# Side-chain chemistry of a minibinder against a loop-rich site

A site made mostly of loops poses a particular chemical problem. Its backbone amides and carbonyls are not all paired within helices or sheets, and they lie among aromatic rings, prolines and polar side chains. A binder must complement this uneven surface well enough to repay the cost of displacing water. The target here was a predicted transcriptional regulator from Bacillales, annotated with HTH and PUA-like domains, and the binder was a helical protein of 92 residues. All structures and effects on binding were computed, not measured in experiments.

Target sequence: MQNEIFISIKPVYCKKIKERKKLNEFRNYKPKNQIKRFWIYESSPTSALKYIADVSLPIEYPNKVEELADGDDRFNNGENGKYAFYIERLFQLEIPIELKELKSDFSFTPPQGFAYTSTYPNLVDFVENKIRLNRVF

Starting binder: MSAEEKRRVLQQLLDQFLANVKQQYKGSAVEEAVEDFLDQVESNMQEFMKDLDPEELEDLEQEFKNSAANLPQSVKQQLEAFMQQVKAVMAQ

A model of the two together, with the target as the first chain:
Amino acid sequence: MQNEIFISIKPVYCKKIKERKKLNEFRNYKPKNQIKRFWIYESSPTSALKYIADVSLPIEYPNKVEELADGDDRFNNGENGKYAFYIERLFQLEIPIELKELKSDFSFTPPQGFAYTSTYPNLVDFVENKIRLNRVF
Amino acid sequence: MSAEEKRRVLQQLLDQFLANVKQQYKGSAVEEAVEDFLDQVESNMQEFMKDLDPEELEDLEQEFKNSAANLPQSVKQQLEAFMQQVKAVMAQ
């Protein structure tokens, strides 16, 4: 069973996640499998795989999240996705992998929704065996 | 065709593709792998339909091909036919 996914997040939201100014990732869908981990590609202009996050089981609207940070109030109003994934821990890749290398070395295409990590086994293997992860929180 | 009409047609095409492939492999040895693939197609198409950016079509198709790489040839052929329909709608 696949429980880890790649997702794309805009740089402004990645910065807020890193600073704990955004606590939940909001999506209109949830993968059918229970997801424990996001592999975060930070989109343009950064265009790099930069983070791995451990996440909770999602809260589904109309169940509410605690209104503590960016997007929480809008989610509780039904205005910011149907599913909220709380980000429990964040790791940063010591050396981000830029899109040019992601494409040329791993055939990676940044997902518009999500992709299971099993789609890119060589990329997963590379990160797990060759890239040091630094705990951000 | 307006953006809203494109979204409606694309949603109908998506629903039909998902239902057909899911039914074909229901109970098969590859059912779980097929459902993971369909899950990815659905999520990526829903995100694509938000902006309907034609510049994203090539990457979208490549992502689906990556996700289908180890699936039966029938799935790959149906994906190809589905992507041709998507491109035709986007050309309207």
């Amino acid at each position: 069973m696949q429980n880890e996914i790649f997702i794309s997040i805009k740089p402004v939201y990645c910065k807020k996640i890193k600073e704990r100014k955004k606590l939940n990732e909001f999506r209109n869908y949830k993968p059918k499998n229970q997801i424990k981990r996001f592999w975060i590609y930070e989109s343009s202009p950064t265009s790099a795989l930069k983070y791995i996050a451990d996440v909770s089981l999602p809260i589904e609207y109309p169940n509410k999240v605690e209104e503590l940070a960016d997007g929480d109030d809008r989610f509780n109003n039904g205005e910011n996705g149907k599913y909220a994934f709380y980000i429990e821990r964040l790791f940063q890749l010591e050396i981000p992998i830029e899109l040019k290398e992601l494409k040329s070395d791993f055939s990676f295409t940044p997902p518009q929704g999500f992709a299971y990590t099993s789609t890119y086994p060589n990329l997963v293997d590379f990160v797990e065996n060759k890239i040091r992860l630094n705990r951000v929180f | 065709m307006s953006a809203e009409e494109k979204r409606r047609v694309l949603q109908q095409l998506l629903d039909q593709f998902l239902a057909n492939v899911k039914q074909q492999y229901k109970g098969s040895a590859v059912e779980e792998a097929v459902e993971d693939f369909l899950d990815q197609v659905e999520s990526n198409m829903q995100e694509f339909m938000k902006d309907l950016d034609p510049e994203e079509l090539e990457d979208l198709e490549q992502e689906f091909k990556n996700s289908a790489a180890n699936l039966p040839q029938s799935v790959k052929q149906q994906l190809e036919a589905f992507m041709q329909q998507v491109k035709a709608v986007m050309a309207q």

The starting design faced the target with helices 2 and 3. Each trial mutated the best design so far, called the reference, and was compared with it. All mutations were in the binder.

## Trial 1: Q46M and E80D

Q46, in helix 2, only grazed target Y29, while E80, in helix 4, made no lasting contact with the target. Together, Q46M and E80D increased predicted binding, and both entered the reference.

M46 lay against target N28 and Y29, whereas D80 stayed out of the interface. The flexible, nonpolar methionine may have covered this patch better than glutamine, although neither mutation was tested alone.

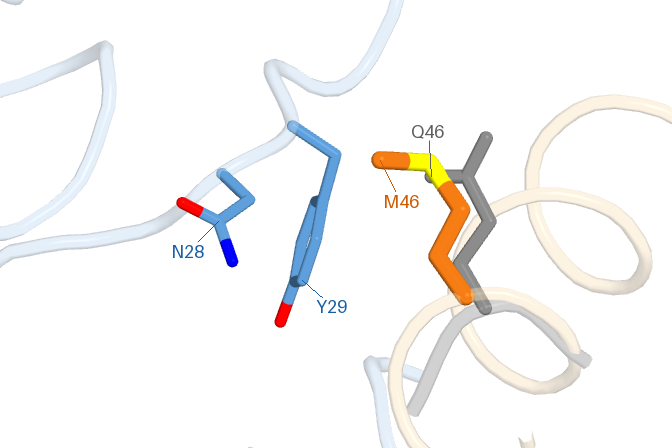
Q46M beside target N28 and Y29, with the old side chain in gray, the new one in orange and target residues in blue. These views use one predicted model apiece and draw its polar contacts as dashes; a bond that most other predictions lack is treated as absent in the text.

## Trial 2: E63N

E63, in helix 3, rested against target T109 and P111 and hydrogen-bonded to Y120. With E63N, modelled binding improved greatly, and the mutation was carried forward.

N63 still touched target T109 but now hydrogen-bonded to the backbone of P110 and to Q112. Binder E56 also gained a hydrogen bond to target Q112. Unlike a charged glutamate, asparagine can donate to a backbone carbonyl, and its short, neutral side chain was probably cheaper to bury.

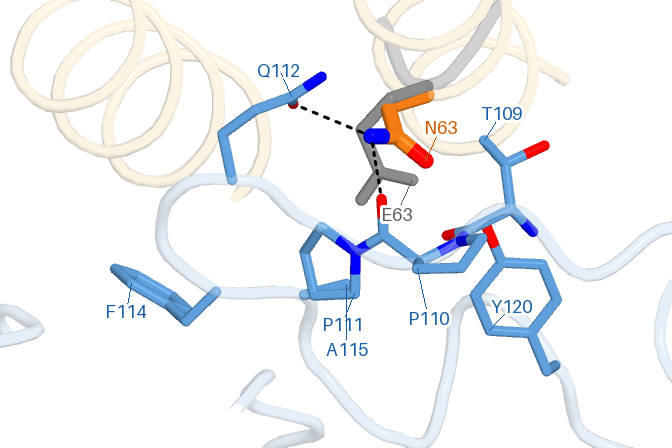
E63N with target T109, P110, P111, Q112, F114, A115 and Y120.

## Trial 3: Q85K

Q85, in helix 4, had no persistent target contact. When Q85K was put into the binder, predicted affinity held, and the reference was retained. The lysine also made no contact, so its positive charge apparently found no partner on the target.

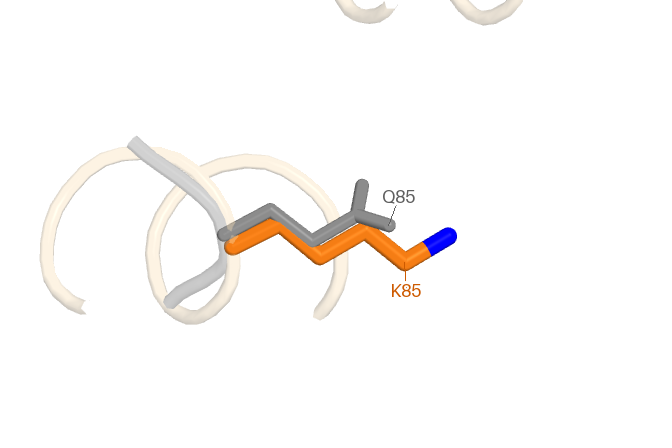
Q85K, with no target residue near enough to be drawn.

## Trial 4: A81T

A81 likewise sat in helix 4, clear of the target. The A81T variant was computed to bind about as well as the reference and was not adopted. Threonine added a branch and a hydroxyl group, but neither engaged the target.

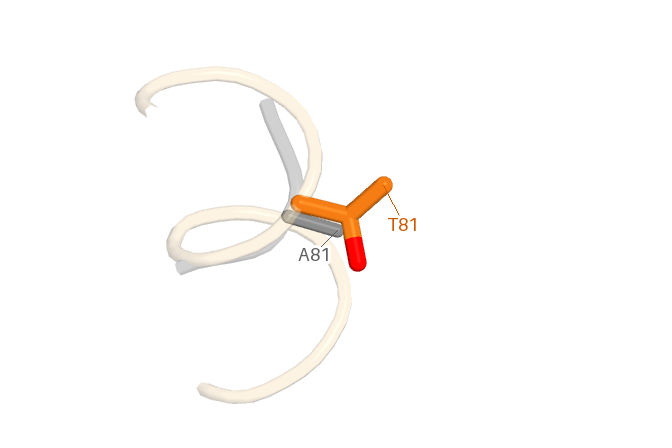
A81T, with no target residue within drawing range.

## Trial 5: M46H

In the reference, M46 leaned on target N28. M46H was expected to lose affinity, so methionine stayed.

Histidine lost the N28 contact and merely brushed target Y29, much as the original glutamine had. Both polar residues thus made little contact, suggesting that this patch suited a pliable, nonpolar chain better.

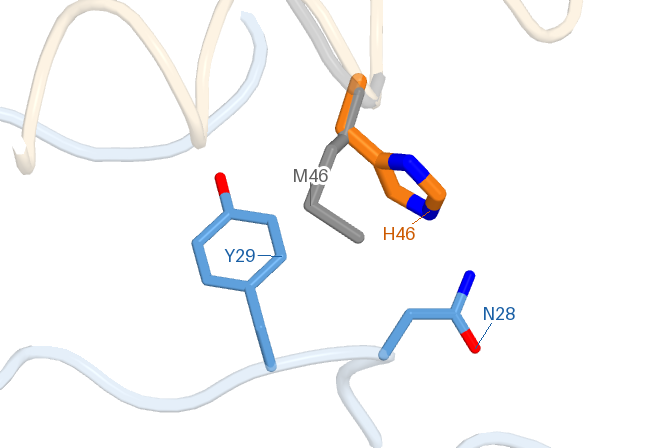
M46H beside target N28 and Y29.

## Trial 6: E35A and Q40N

Both positions lay in helix 2. E35 touched target K32, while Q40 lay along target F114, A115 and Y116 and hydrogen-bonded to the Y116 backbone and to T119. Predicted binding decreased sharply with E35A and Q40N, and the pair was discarded.

A35 still touched target K32, but N40 only skimmed target F114 and A115, without glutamine's hydrogen bonds. Bonds from binder S43 to the target F114 backbone and from binder E56 to target Q112 also vanished. An amide one methylene shorter probably could not reach its partners, though removing the negative charge near K32 may have contributed.

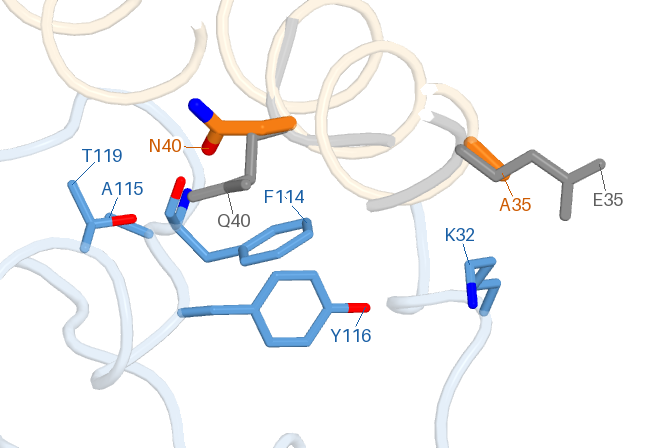
Q40N and E35A with target K32, F114, A115, Y116 and T119.

## Trial 7: Q40M

Q40M replaced only the glutamine that spanned target F114 to Y116 and bonded to Y116 and T119. Modelled binding was severely impaired, and Q40 was kept.

Methionine touched only target F114, and the hydrogen bonds of binder S43 and E56 were again lost. It offered roughly the length of glutamine without the amide, whereas asparagine had offered the amide without the length. The position appeared to need both.

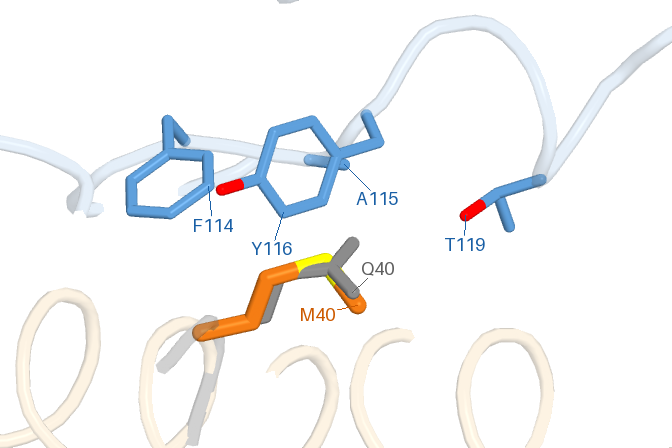
Q40M with target F114, A115, Y116 and T119.

## Trial 8: S67P

S67, in helix 3, made only a glancing contact with target T119. On introducing S67P, predicted affinity rose, and this variant became the reference.

The proline ring settled against target T119, while binder D39 gained contact with target Y116 and binder Q62 with target T109. Proline lacks a backbone NH and often disrupts helices. Here its compact nonpolar ring, perhaps with a small adjustment of the helix, seems to have improved the fit.

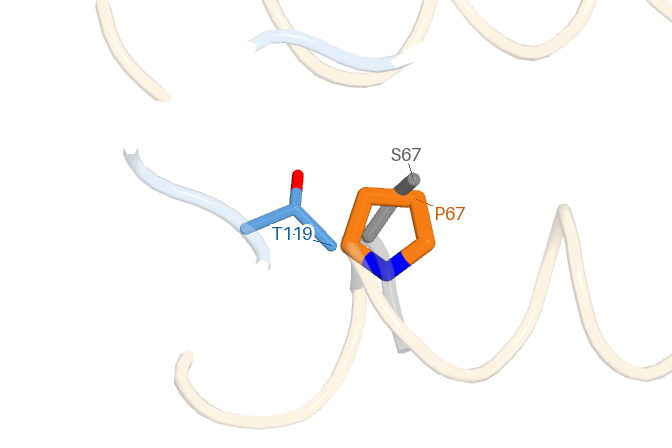
S67P beside target T119.

## Trial 9: Q40L and N63W

Q40 hydrogen-bonded to the target Y116 backbone and T119, and N63 to the target P110 backbone and Q112. The variant carrying Q40L and N63W was predicted to be a far weaker binder and was set aside.

The complex could not be modelled reliably, so no new contacts could be assigned. Leucine cannot replace an amide's hydrogen bonds, and tryptophan is much bulkier than asparagine. Given the earlier results at position 40, Q40L might have sufficed to cause the loss, leaving the effect of N63W unresolved.

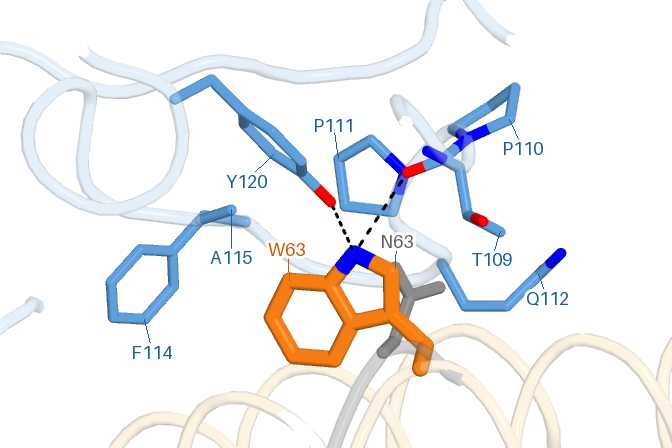
N63W with target T109, P110, P111, Q112, F114, A115 and Y120.

## Trial 10: E32D

Binder E32, in helix 2, lightly touched target M1. E32D was expected to keep about the affinity of the reference, which remained in place. The shorter aspartate had no lasting target contact, suggesting that the touch on M1 had contributed little.

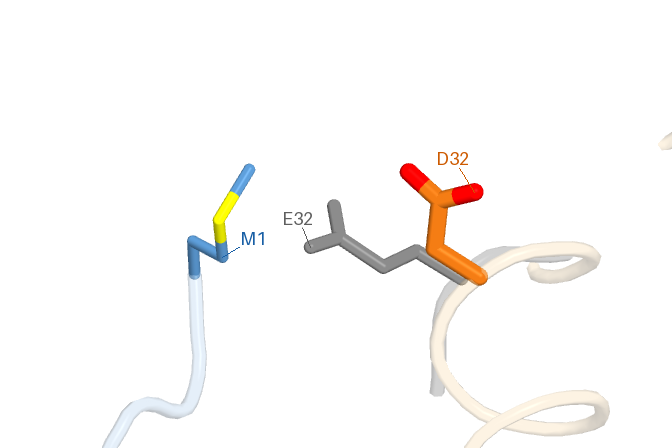
E32D near target M1.

## Trial 11: N66W

N66, in helix 3, hydrogen-bonded to the target S107 backbone and to Y120, against which it also rested. N66W caused a large decrease in predicted binding and was rejected.

Tryptophan lay against target S107 and Y120 and bonded to the T119 backbone, but the asparagine's hydrogen bonds were gone. Across the interface, binder D36 switched its hydrogen bond from target N33 to Q2, and binder N44 pressed against target Q112. The bulky ring may have shifted the binder, creating contacts that did not repay those lost.

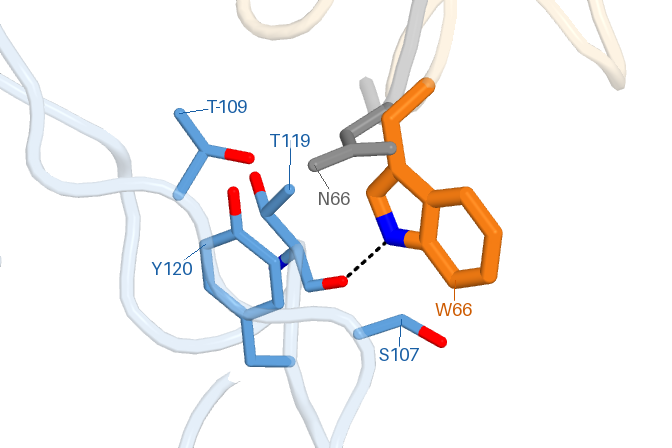
N66W with target S107, T109, T119 and Y120.

## Trial 12: N44V

N44, in helix 2, hydrogen-bonded to the backbone of target Q112, G113 and F114. With N44V, modelled binding was greatly impaired, so asparagine was retained.

Valine scarcely reached target Q112 and G113. Binder D39 lost contact with target Y116, and binder E47 with target G113. A new bond from the binder L60 backbone to target Q112 evidently did not compensate. The likely cause was that valine's hydrocarbon side chain could not satisfy the loop's polar backbone.

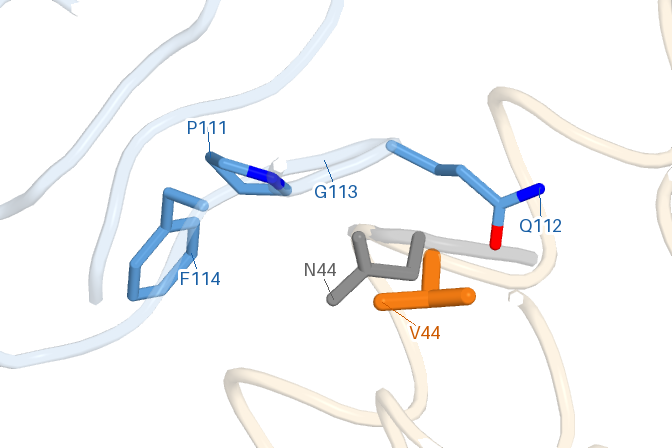
N44V with target P111, Q112, G113 and F114.

## Trial 13: E31Q

E31, in helix 2, had no stable contact with the target. Predicted affinity held when E31Q was introduced, and the reference stood.

Q31 also stayed clear. Around target K32, binder E35 made contact, binder D36 formed a salt bridge, and the like-charged binder K22 was no longer close. These changes looked favorable, and the contacts did not explain why no gain followed.

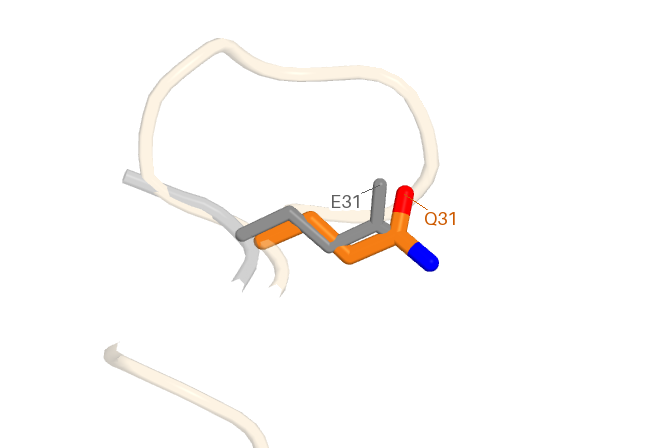
E31Q, with no target residue close enough to appear.

## Trial 14: A88Q

A88, in helix 4, lay outside the interface. The A88Q variant was computed to be neither appreciably stronger nor weaker and was not taken up. Even the longer glutamine found no target partner, consistent with the other mutations in this helix.

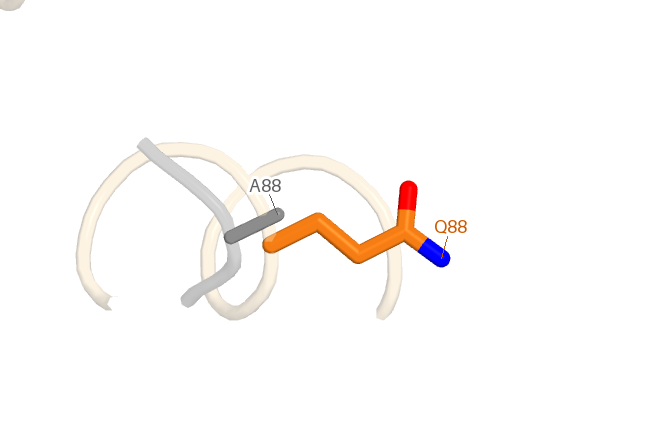
A88Q, with no target residue near enough to be shown.

## Trial 15: D39E

D39, in helix 2, touched target P31, K32, F114 and Y116 and hydrogen-bonded to the K32 backbone and to Y116. D39E was expected to keep roughly the same affinity, and aspartate remained.

Glutamate preserved those hydrogen bonds but otherwise lay only against target K32. Binder D36 lost its bond to target N33, while binder K22 was no longer near target K32. The retained bonds may have mattered more than side-chain length, or the other changes may have cancelled out.

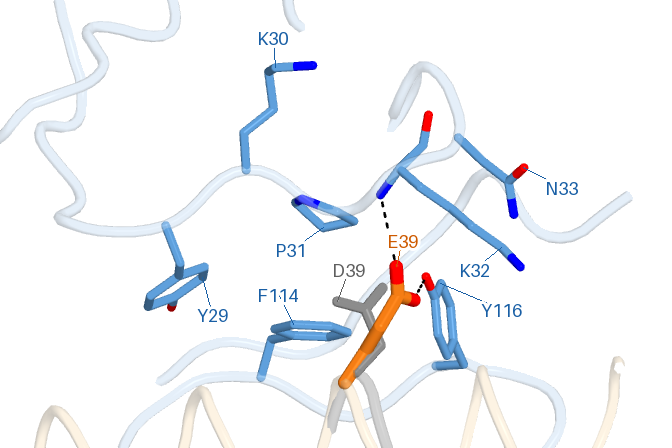
D39E with target Y29, K30, P31, K32, N33, F114 and Y116.

## Trial 16: E42D

E42 belonged to helix 2 but made no sustained target contact. E42D left predicted binding essentially unchanged and was not kept. Aspartate preserved the charge and also made no contact, so shortening the chain probably cost nothing at the interface.

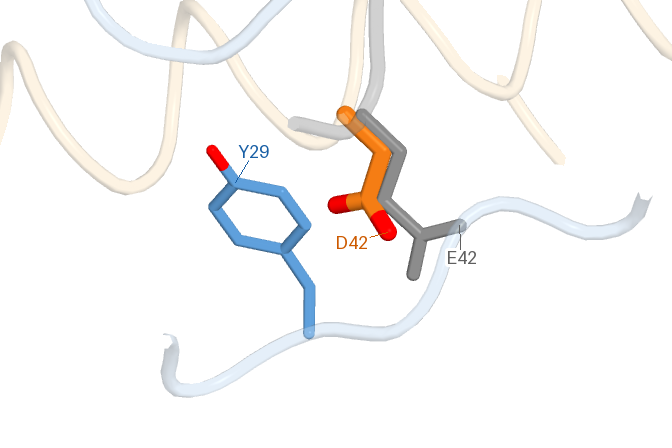
E42D near target Y29.

## The resulting design

The best design was the reference established in trial 8, carrying Q46M, E63N, S67P and E80D. Its interface was modelled with confidence, and its predicted binding was far stronger than that of the starting design.

Final binder: MSAEEKRRVLQQLLDQFLANVKQQYKGSAVEEAVEDFLDQVESNMMEFMKDLDPEELEDLEQNFKNPAANLPQSVKQQLDAFMQQVKAVMAQ

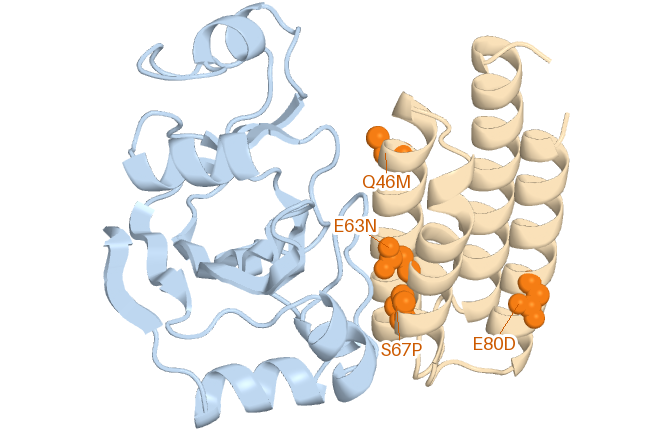
The final complex, with the target in pale blue, the binder in pale orange and side chains that differ from the start as orange spheres.

## What the target wants from a binder

The predictions favored neutral amides of the right length, placed where they could hydrogen-bond to the target's backbone between S107 and Y116. In helix 2, binder Q40 reached target Y116 and T119, and binder N44 bonded along target Q112 to F114. In helix 3, binder N63 engaged target P110 and Q112, and binder N66 engaged target S107 and Y120.

Around these positions, the models favored a flexible methionine at binder position 46, against target N28, and a compact proline at 67, against target T119. Either acidic residue served at 39, while the tested changes at 31, 32, 42, 81, 85 and 88 made little difference. The choices to avoid, by prediction, were nonpolar residues at 40 or 44, a bulky aromatic at 66, glutamate at 63, histidine at 46 and probably a shorter amide at 40.